The target was a DUF4351 domain-containing protein from Cyanobacteriota, and the sequence used may represent just one domain of it. The binding site was largely helical, with a hydrophobic patch bordered by basic residues on one stretch of the chain and acidic residues on another.

Target sequence: MEQGIEQGIEQGIEQGIEQGRQEGKIQGQIELILRQLERRLGTISPDIQTRIRQLSSEQLENLGDTMIEFRTASDLIGWLENQPLI

Starting binder, a 70-residue minibinder: MIEEIMEEQKEILLKRYPGQADLVNLALDFKIEQFDHLIHGNPDVNDDDIEYFSKRFYRFLKRFVRFLNQ

The predicted pose of the binder on its target:
């Protein structure tokens, strides 16, 4: 009983540390991508920024690979509309 | 290291596509910064992670060269 509670707490701490590390990695990616998009396309609306922040790590990596080909904000919006949000 | 290789690829592209230098600089400077963030901003990165990001860089480079030729 006591050992099971301690293992649950330790697993919770380990999961919290890992989640914090992954969130920091994702947040840093988002900021780099947003900066690049603003350099390429100009000011990005808050609604679009919110949708970018909802992308998965893999989706952010794919956006980073593709966004140099965007010529207008409509290209970005079209790309985002093709991405599932979960 | 891989950052030096990325800088070398940027110089090659600048010589080959001098009329698109702004685009080459913009794209490659971003990829170098992105790689730096993913590797040096994460103390838990290992050799498998470095290999993964290196492979993505070469895939990006192939796609980007096709884009430059259009």
């Amino acid at each position: 009983m006591e050992q099971g509670i301690e293992q649950g707490i330790e697993q919770g701490i380990e999961q919290g540390i890992e989640q914090g590390r992954q969130e920091g990695k994702i947040q840093g990616q988002i900021e780099l991508i947003l900066r690049q998009l603003e350099r390429r396309l100009g000011t990005i609306s808050p609604d679009i920024q919110t949708r970018i922040r909802q992308l998965s790590s893999e989706q952010l990596e794919n956006l980073g690979d593709t966004m140099i080909e965007f010529r207008t904000a409509s290209d970005l919006i079209g790309w985002l509309e093709n991405q599932p949000l979960i | 290291m891989i950052e030096e290789i990325m800088e070398e690829q940027k110089e090659i592209l600048l010589k080959r596509y001098p009329g698109q230098a702004d685009l080459v600089n913009l794209a490659l400077d971003f990829k170098i910064e992105q790689f730096d963030h993913l590797i040096h901003g994460n103390p838990d990165v290992n050799d498998d992670d470095i290999e993964y990001f290196s492979k993505r860089f070469y895939r990006f480079l192939k796609r980007f060269v096709r884009f430059l030729n259009q």

All structures and outcomes described here were computed, and none was tested by experiment.

The binder initially engaged the site mainly through its second and third helices. Its Leu23, Leu26, Ala27 and Phe64 gathered around target Ile68, while its Phe30 lay against Leu32, Ile33, Gln36, Gly64 and Met67. Binder Lys31, Arg56 and Arg63 formed salt bridges with an acidic strip comprising target Glu61, Asp65 and Glu69. Each design was made from, and compared with, the most favorable sequence found up to that point, called the parent sequence.

## Design 1: Ser54Arg

After Ser54Arg, the binder was predicted to bind more tightly. Neither the serine nor the arginine at this position in helix 3 made a lasting contact with the target, so the contacts did not explain the gain. Arginine favors helices more than serine does and may have steadied the binder itself. The mutation entered the parent sequence.

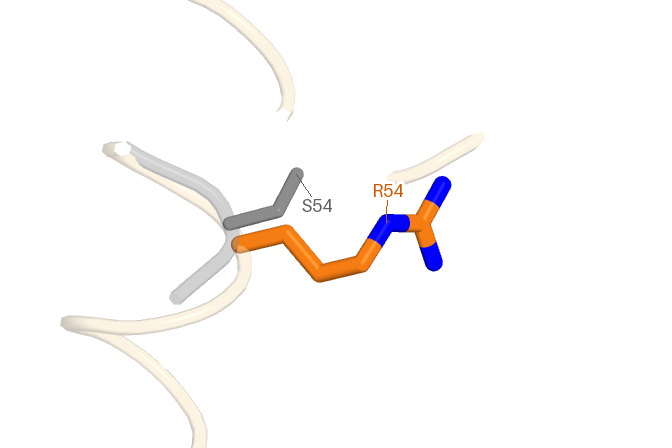
Ser54Arg, with no target residue near enough to draw; close-ups show the old side chain in gray, the new one in orange and target residues in blue. Throughout, dashed lines are the polar contacts of just the one model drawn; the text follows the consensus of the predictions, so the two can differ.

## Design 2: Leu28Phe

Our calculations indicated that Leu28Phe favored complex formation with the target. This helix 2 position also made no persistent target contact with either side chain. Elsewhere, binder Leu38 lost its packing on target Lys25, and binder Arg63 its packing on Thr66. Any benefit was presumably indirect, perhaps through the binder's own packing. Phe28 was carried forward alongside Arg54.

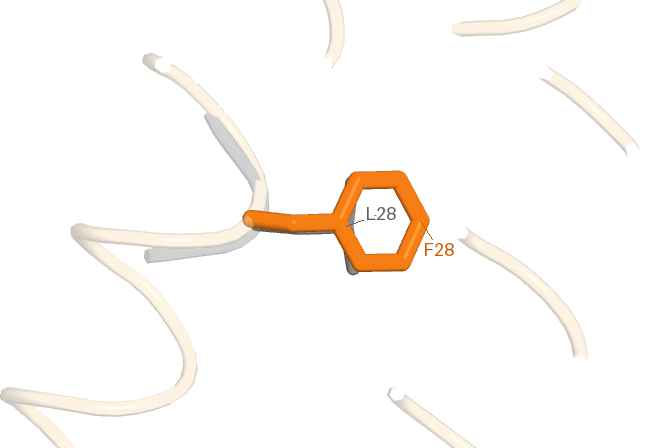
Leu28Phe, with no target residue within drawing distance.

## Design 3: Lys31Phe

In predicted binding, the Lys31Phe variant was impaired. From helix 2, the lysine had formed a salt bridge with target Asp65, whereas phenylalanine only grazed that residue. Binder Phe30 also exchanged packing on target Leu32 for Arg39 and Arg40, and took over from Leu26 a backbone hydrogen bond to target Gln36. Leaving the carboxylate without this charged partner was a plausible cost, and Lys31 was retained.

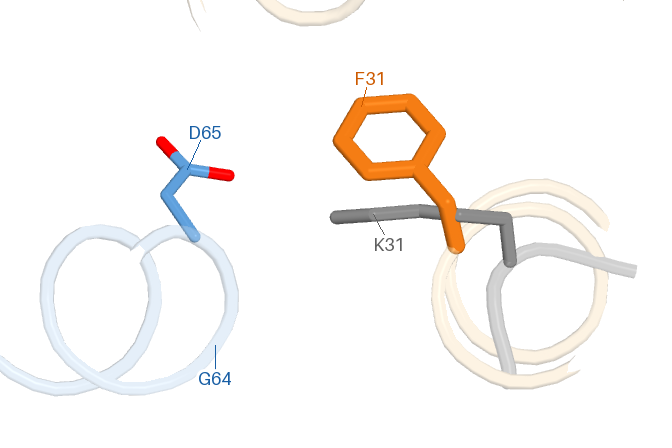
Lys31Phe beside target Gly64 and Asp65.

## Design 4: Leu23Met

Judged against the parent sequence, the Leu23Met variant's modelled hold on the target was far looser. The helix 2 leucine had rested on target Ile68, but methionine merely brushed Arg40. Binder Leu26 lost both its contact with Ile68 and its backbone hydrogen bond to Gln36, although Phe60 gained a contact with Ile68. Branched leucine apparently fitted this hydrophobic cluster better than a flexible, linear side chain did. The mutation was discarded.

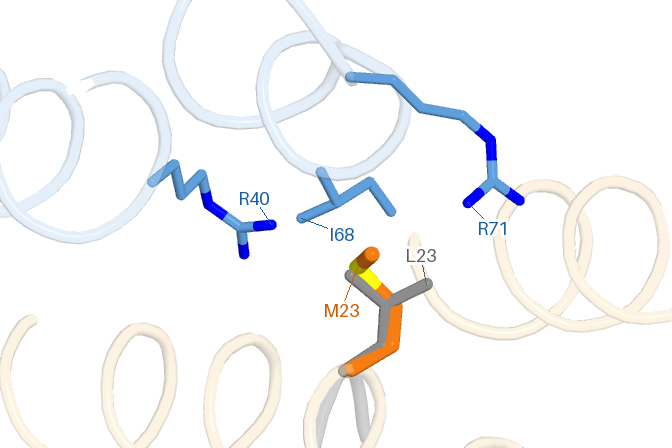
Leu23Met with target Arg40, Ile68 and Arg71.

## Design 5: Lys31Arg

When the binder underwent Lys31Arg, its complex with the target was expected to form less readily. Arginine preserved the salt bridge to target Asp65, packed against that residue and added a hydrogen bond to the backbone of Gly64. The only loss was the packing of binder Arg63 on target Glu69, so the contacts offered little explanation. Positive charge alone did not seem sufficient at position 31, and the slimmer lysine stayed.

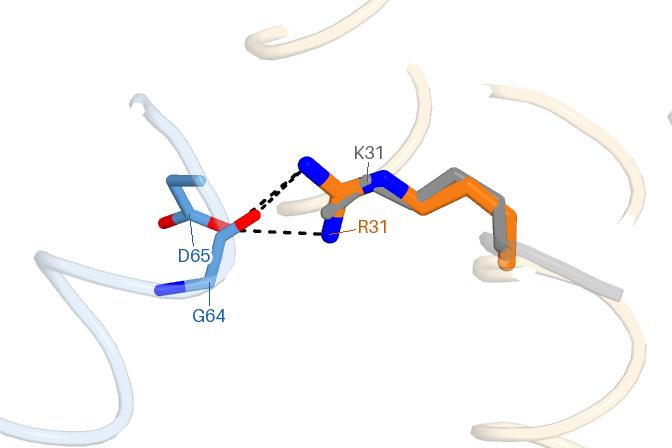
Lys31Arg next to target Gly64 and Asp65.

## Design 6: Arg56Tyr

After Arg56Tyr, the binder was predicted to bind about as before. The helix 3 arginine had formed salt bridges with target Glu61 and Asp65, a hydrogen bond with Asn62 and a packing contact with Glu61. Tyrosine kept only the packing, while binder Phe30 shifted as it had with Lys31Phe. The salt bridges thus appeared dispensable in this background, perhaps because exposed ion pairs compete with water. With no gain, the parent sequence kept Arg56.

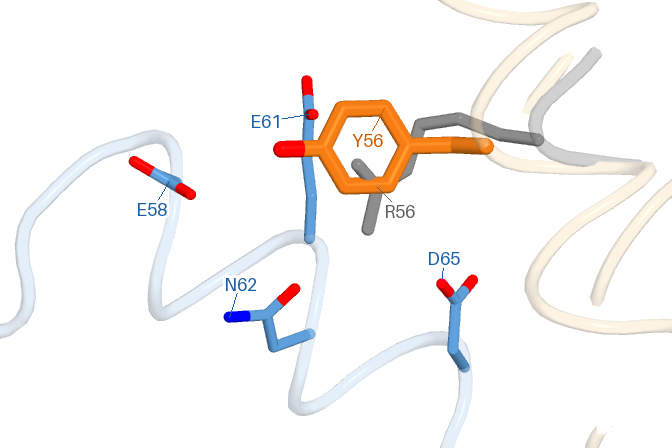
Arg56Tyr with target Glu58, Glu61, Asn62 and Asp65.

## Design 7: Phe67Trp

Our calculations indicated that Phe67Trp strongly disfavored complex formation. Both rings, near the end of helix 3, lay against target Glu69 and Arg71. However, binder Tyr52 lost its packing on target Glu61, and binder Arg63 its packing on Glu69. The larger indole may have disturbed the seating of the helix in this parent sequence, and it was not adopted.

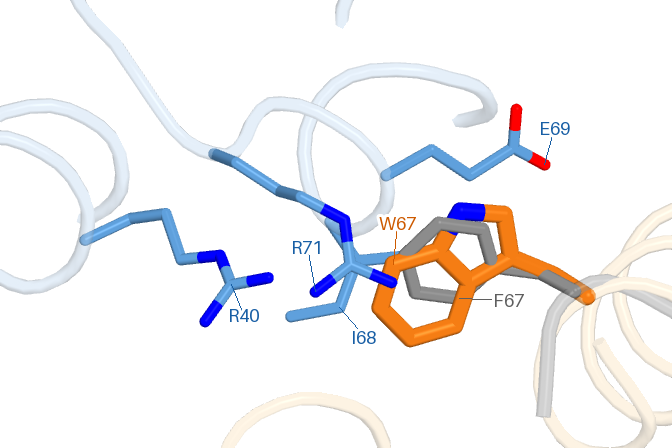
Phe67Trp among target Arg40, Ile68, Glu69 and Arg71.

## Design 8: Ala27Gln

As for predicted binding, the Ala27Gln variant was severely impaired. The alanine's methyl group had pressed against target Ile68 from helix 2. With glutamine, no reliable arrangement of the complex emerged, so new contacts could not be assigned. The longer side chain probably lacked room where the two proteins approached so closely. Ala27 was kept.

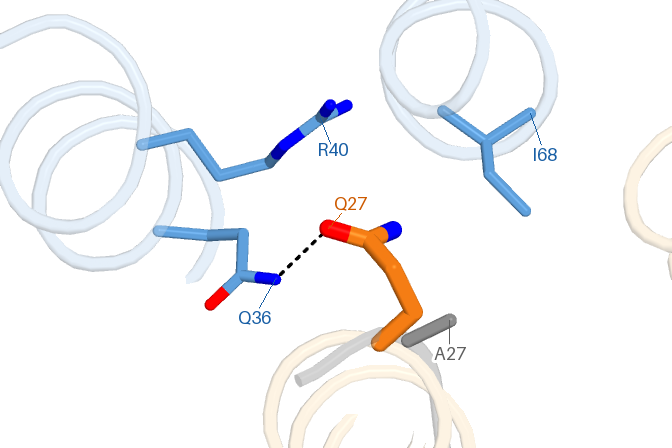
Ala27Gln with target Gln36, Arg40 and Ile68.

## Design 9: Ala27Lys

Relative to the parent sequence, the Ala27Lys variant's computed grip on the target was much weaker. Again the binder could not be placed with confidence. Although the target offered acidic residues nearby, lysine would have brought both length and charge to the spot where alanine met Ile68. Like glutamine, it was probably too large, and it was rejected.

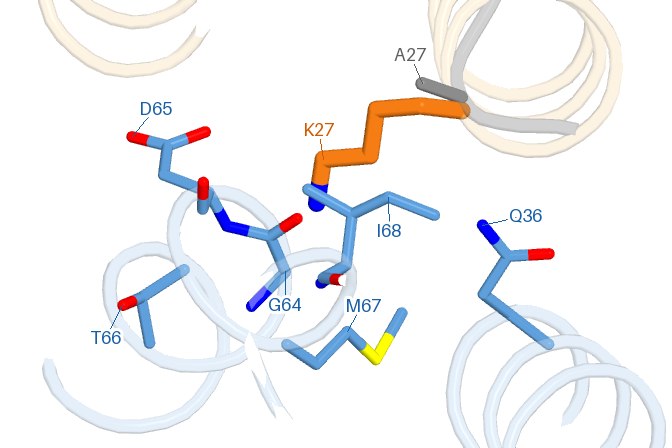
Ala27Lys overlaid on the parent's pose, with target Gln36, Gly64, Asp65, Thr66, Met67 and Ile68.

## Design 10: Arg63Gln

With Arg63Gln, the complex was expected to form far more readily. The helix 3 arginine had packed on target Glu69 and formed a salt bridge with it, whereas glutamine scarcely reached it. Binder Phe30 traded target Leu32 for Arg39 and Arg40 and replaced Leu26 as the backbone hydrogen-bond partner of Gln36.

The same shift had accompanied Lys31Phe and Arg56Tyr without benefit, so it could not alone account for the gain. One possibility was that the shorter, neutral side chain let the helices settle more comfortably. Gln63 joined Phe28 and Arg54 in the parent sequence.

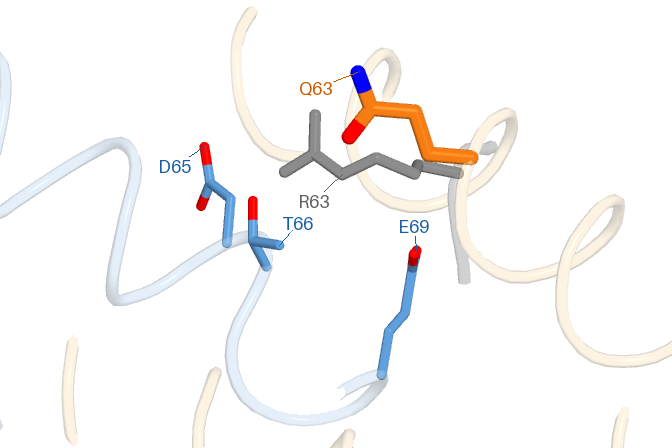
Arg63Gln near target Asp65, Thr66 and Glu69.

## Design 11: Phe67Trp with Gln63 present

After Phe67Trp was made in the new parent sequence, predicted binding was essentially unchanged. Tryptophan again preserved the packing on target Glu69 and Arg71. Binder Asp29 gained a salt bridge to target Arg39 and binder Arg56 a hydrogen bond to the Glu61 backbone, while Phe60 lost its contact with Asp65.

The two backgrounds for this mutation differed only at position 63, one helical turn away, suggesting that glutamine accommodated the indole better than arginine had. Tryptophan still offered no advantage, so Phe67 remained.

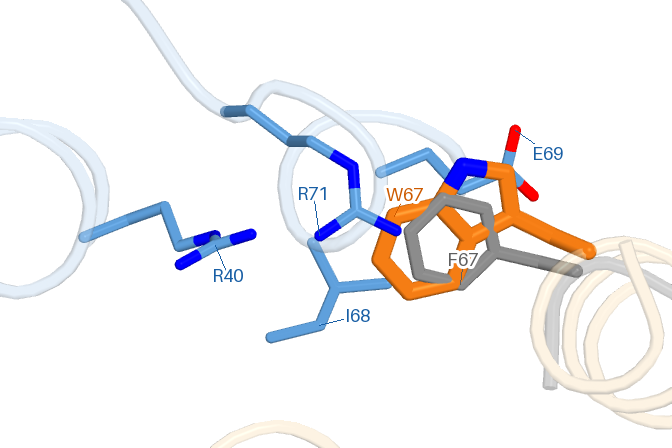
Phe67Trp in the Gln63 background, with target Arg40, Ile68, Glu69 and Arg71.

## Design 12: Asp29Asn

Our calculations indicated that Asp29Asn disfavored complex formation. The helix 2 aspartate had only lightly touched target Arg39, and asparagine made no stable contact. Binder Phe30 lost its packing on Arg39, and binder His37 its packing and hydrogen bond with target Gln29. New salt bridges from binder Asp49 to target Arg21 and Lys25 did not make up the difference. The negative charge may have helped position helix 2 even without a steady salt bridge, and Asp29 was retained.

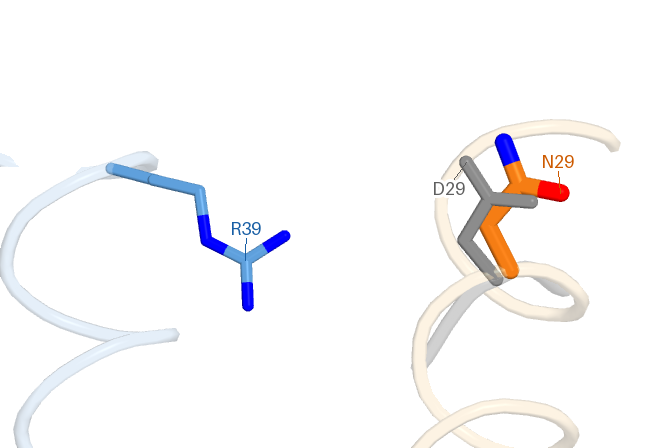
Asp29Asn with target Arg39.

## Design 13: Ala27Tyr

In terms of modelled binding, the Ala27Tyr variant was greatly impaired. The alanine's contact with target Ile68 gave way to a complex with no dependable geometry. An amide, an amine and an aromatic ring had now fared alike at this position, pointing to size as the likely common problem. The parent sequence was unchanged.

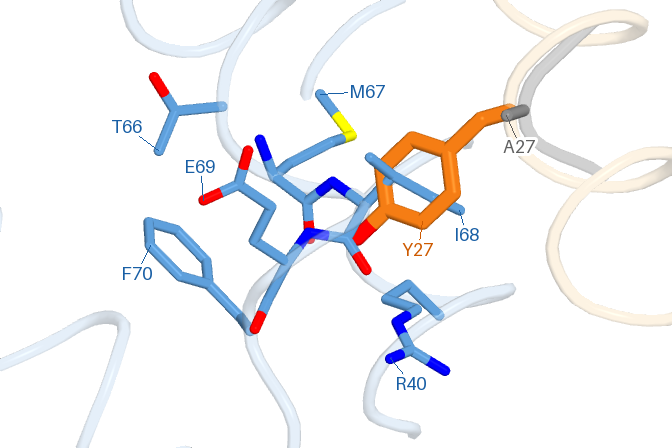
Ala27Tyr superimposed on the parent's pose, with target Arg40, Thr66, Met67, Ile68, Glu69 and Phe70.

## Design 14: Arg56Phe

Compared with the parent sequence, the Arg56Phe variant's predicted hold was far looser. Arginine had packed on target Glu61, hydrogen-bonded to Asn62 and paired with Asp65, but phenylalanine yielded no trustworthy binding mode. Since tyrosine had been tolerated, its hydroxyl may have suited this polar surface better than a bare ring. Alternatively, Arg56 may have mattered more once Arg63 was gone; the differing backgrounds left the question open. Arg56 stayed.

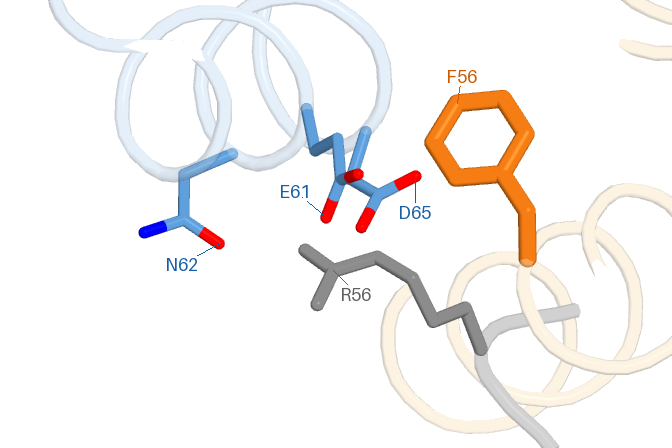
Arg56Phe with target Glu61, Asn62 and Asp65.

## Design 15: Lys31Pro

When the binder carried Lys31Pro, the complex was expected to form much less readily. The lysine's salt bridge to target Asp65 was no longer possible, and the binder's placement became uncertain. Proline lacks the backbone amide hydrogen needed within a helix, so it probably also distorted helix 2 right beside Phe30. It was not carried forward.

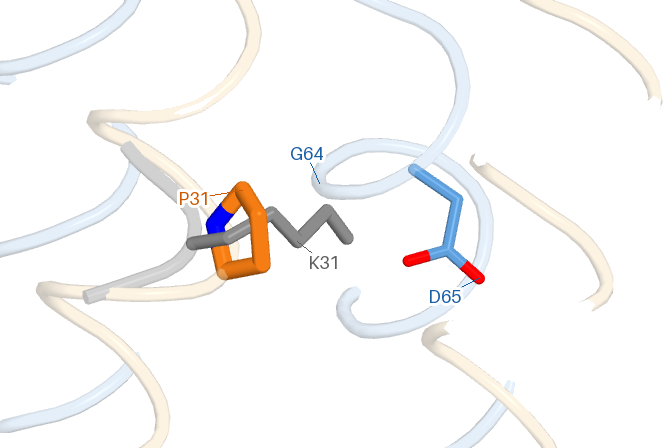
Lys31Pro laid over the parent's pose, with target Gly64 and Asp65.

## Design 16: Phe60Arg

After Phe60Arg, the binder was predicted to bind far more loosely. The helix 3 phenylalanine had packed on target Asp65. Arginine kept that contact and hydrogen-bonded to the Asp65 backbone, but formed no salt bridge. Binder Asn42 lost its packing on target Lys25, while binder Asp49 gained a salt bridge there. These contacts did not explain so large a decline. The ring may have supported the binder's own packing, or a further cation may have crowded Lys31 and Arg56. Phe60 was kept.

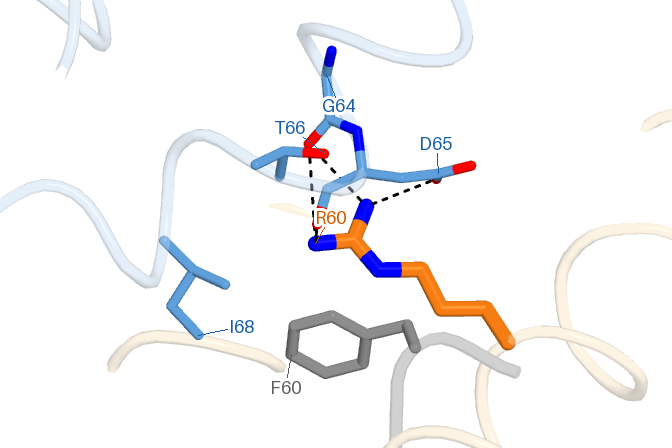
Phe60Arg with target Gly64, Asp65, Thr66 and Ile68.

## The final design

The best design overall was Leu28Phe/Ser54Arg/Arg63Gln. Its predicted binding was far better than that of the starting binder, and its interface was modelled with confidence.

Final sequence: MIEEIMEEQKEILLKRYPGQADLVNLAFDFKIEQFDHLIHGNPDVNDDDIEYFRKRFYRFLKQFVRFLNQ

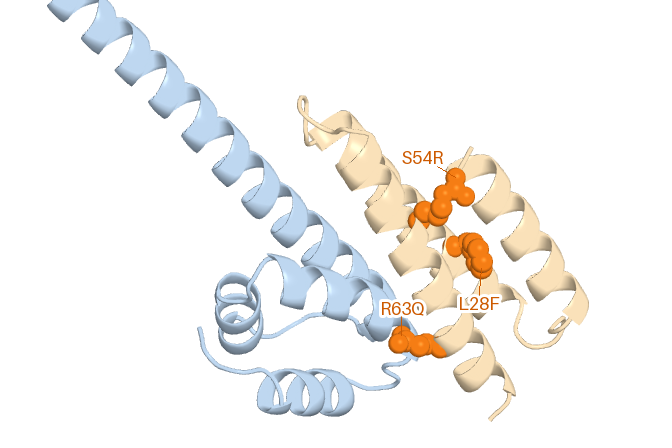
The final complex, with the target in pale blue, the binder in pale orange and the side chains that differ from the start as orange spheres.

The predictions favored a close hydrophobic fit around target Ile68, supplied by binder Leu23, Leu26, Ala27, Phe30 and Phe64. Position 27 needed to stay small, and position 23 preferred leucine to methionine. Phe30 also reached target Gln36, Arg39, Arg40 and Met67. Binder Glu33, Gln34 and His37 added polar contacts, although these three positions and Phe30 were never varied.

Along the target's acidic strip, the models favored lysine at binder position 31, paired with Asp65, and arginine at 56, where tyrosine was tolerated in an earlier background. They preferred phenylalanine at 60 and neutral glutamine at 63, while tryptophan never improved on phenylalanine at 67. Aspartate was favored at 29, near target Arg39, and Phe28 and Arg54 helped without steady target contact.

The changes to avoid, according to these predictions, were bulk at 27, replacement of Lys31 or Leu23, a bare phenyl ring at 56 and loss of the charge at 29. Despite the nearby target carboxylates, arginine was the poorer choice at positions 31, 60 and 63.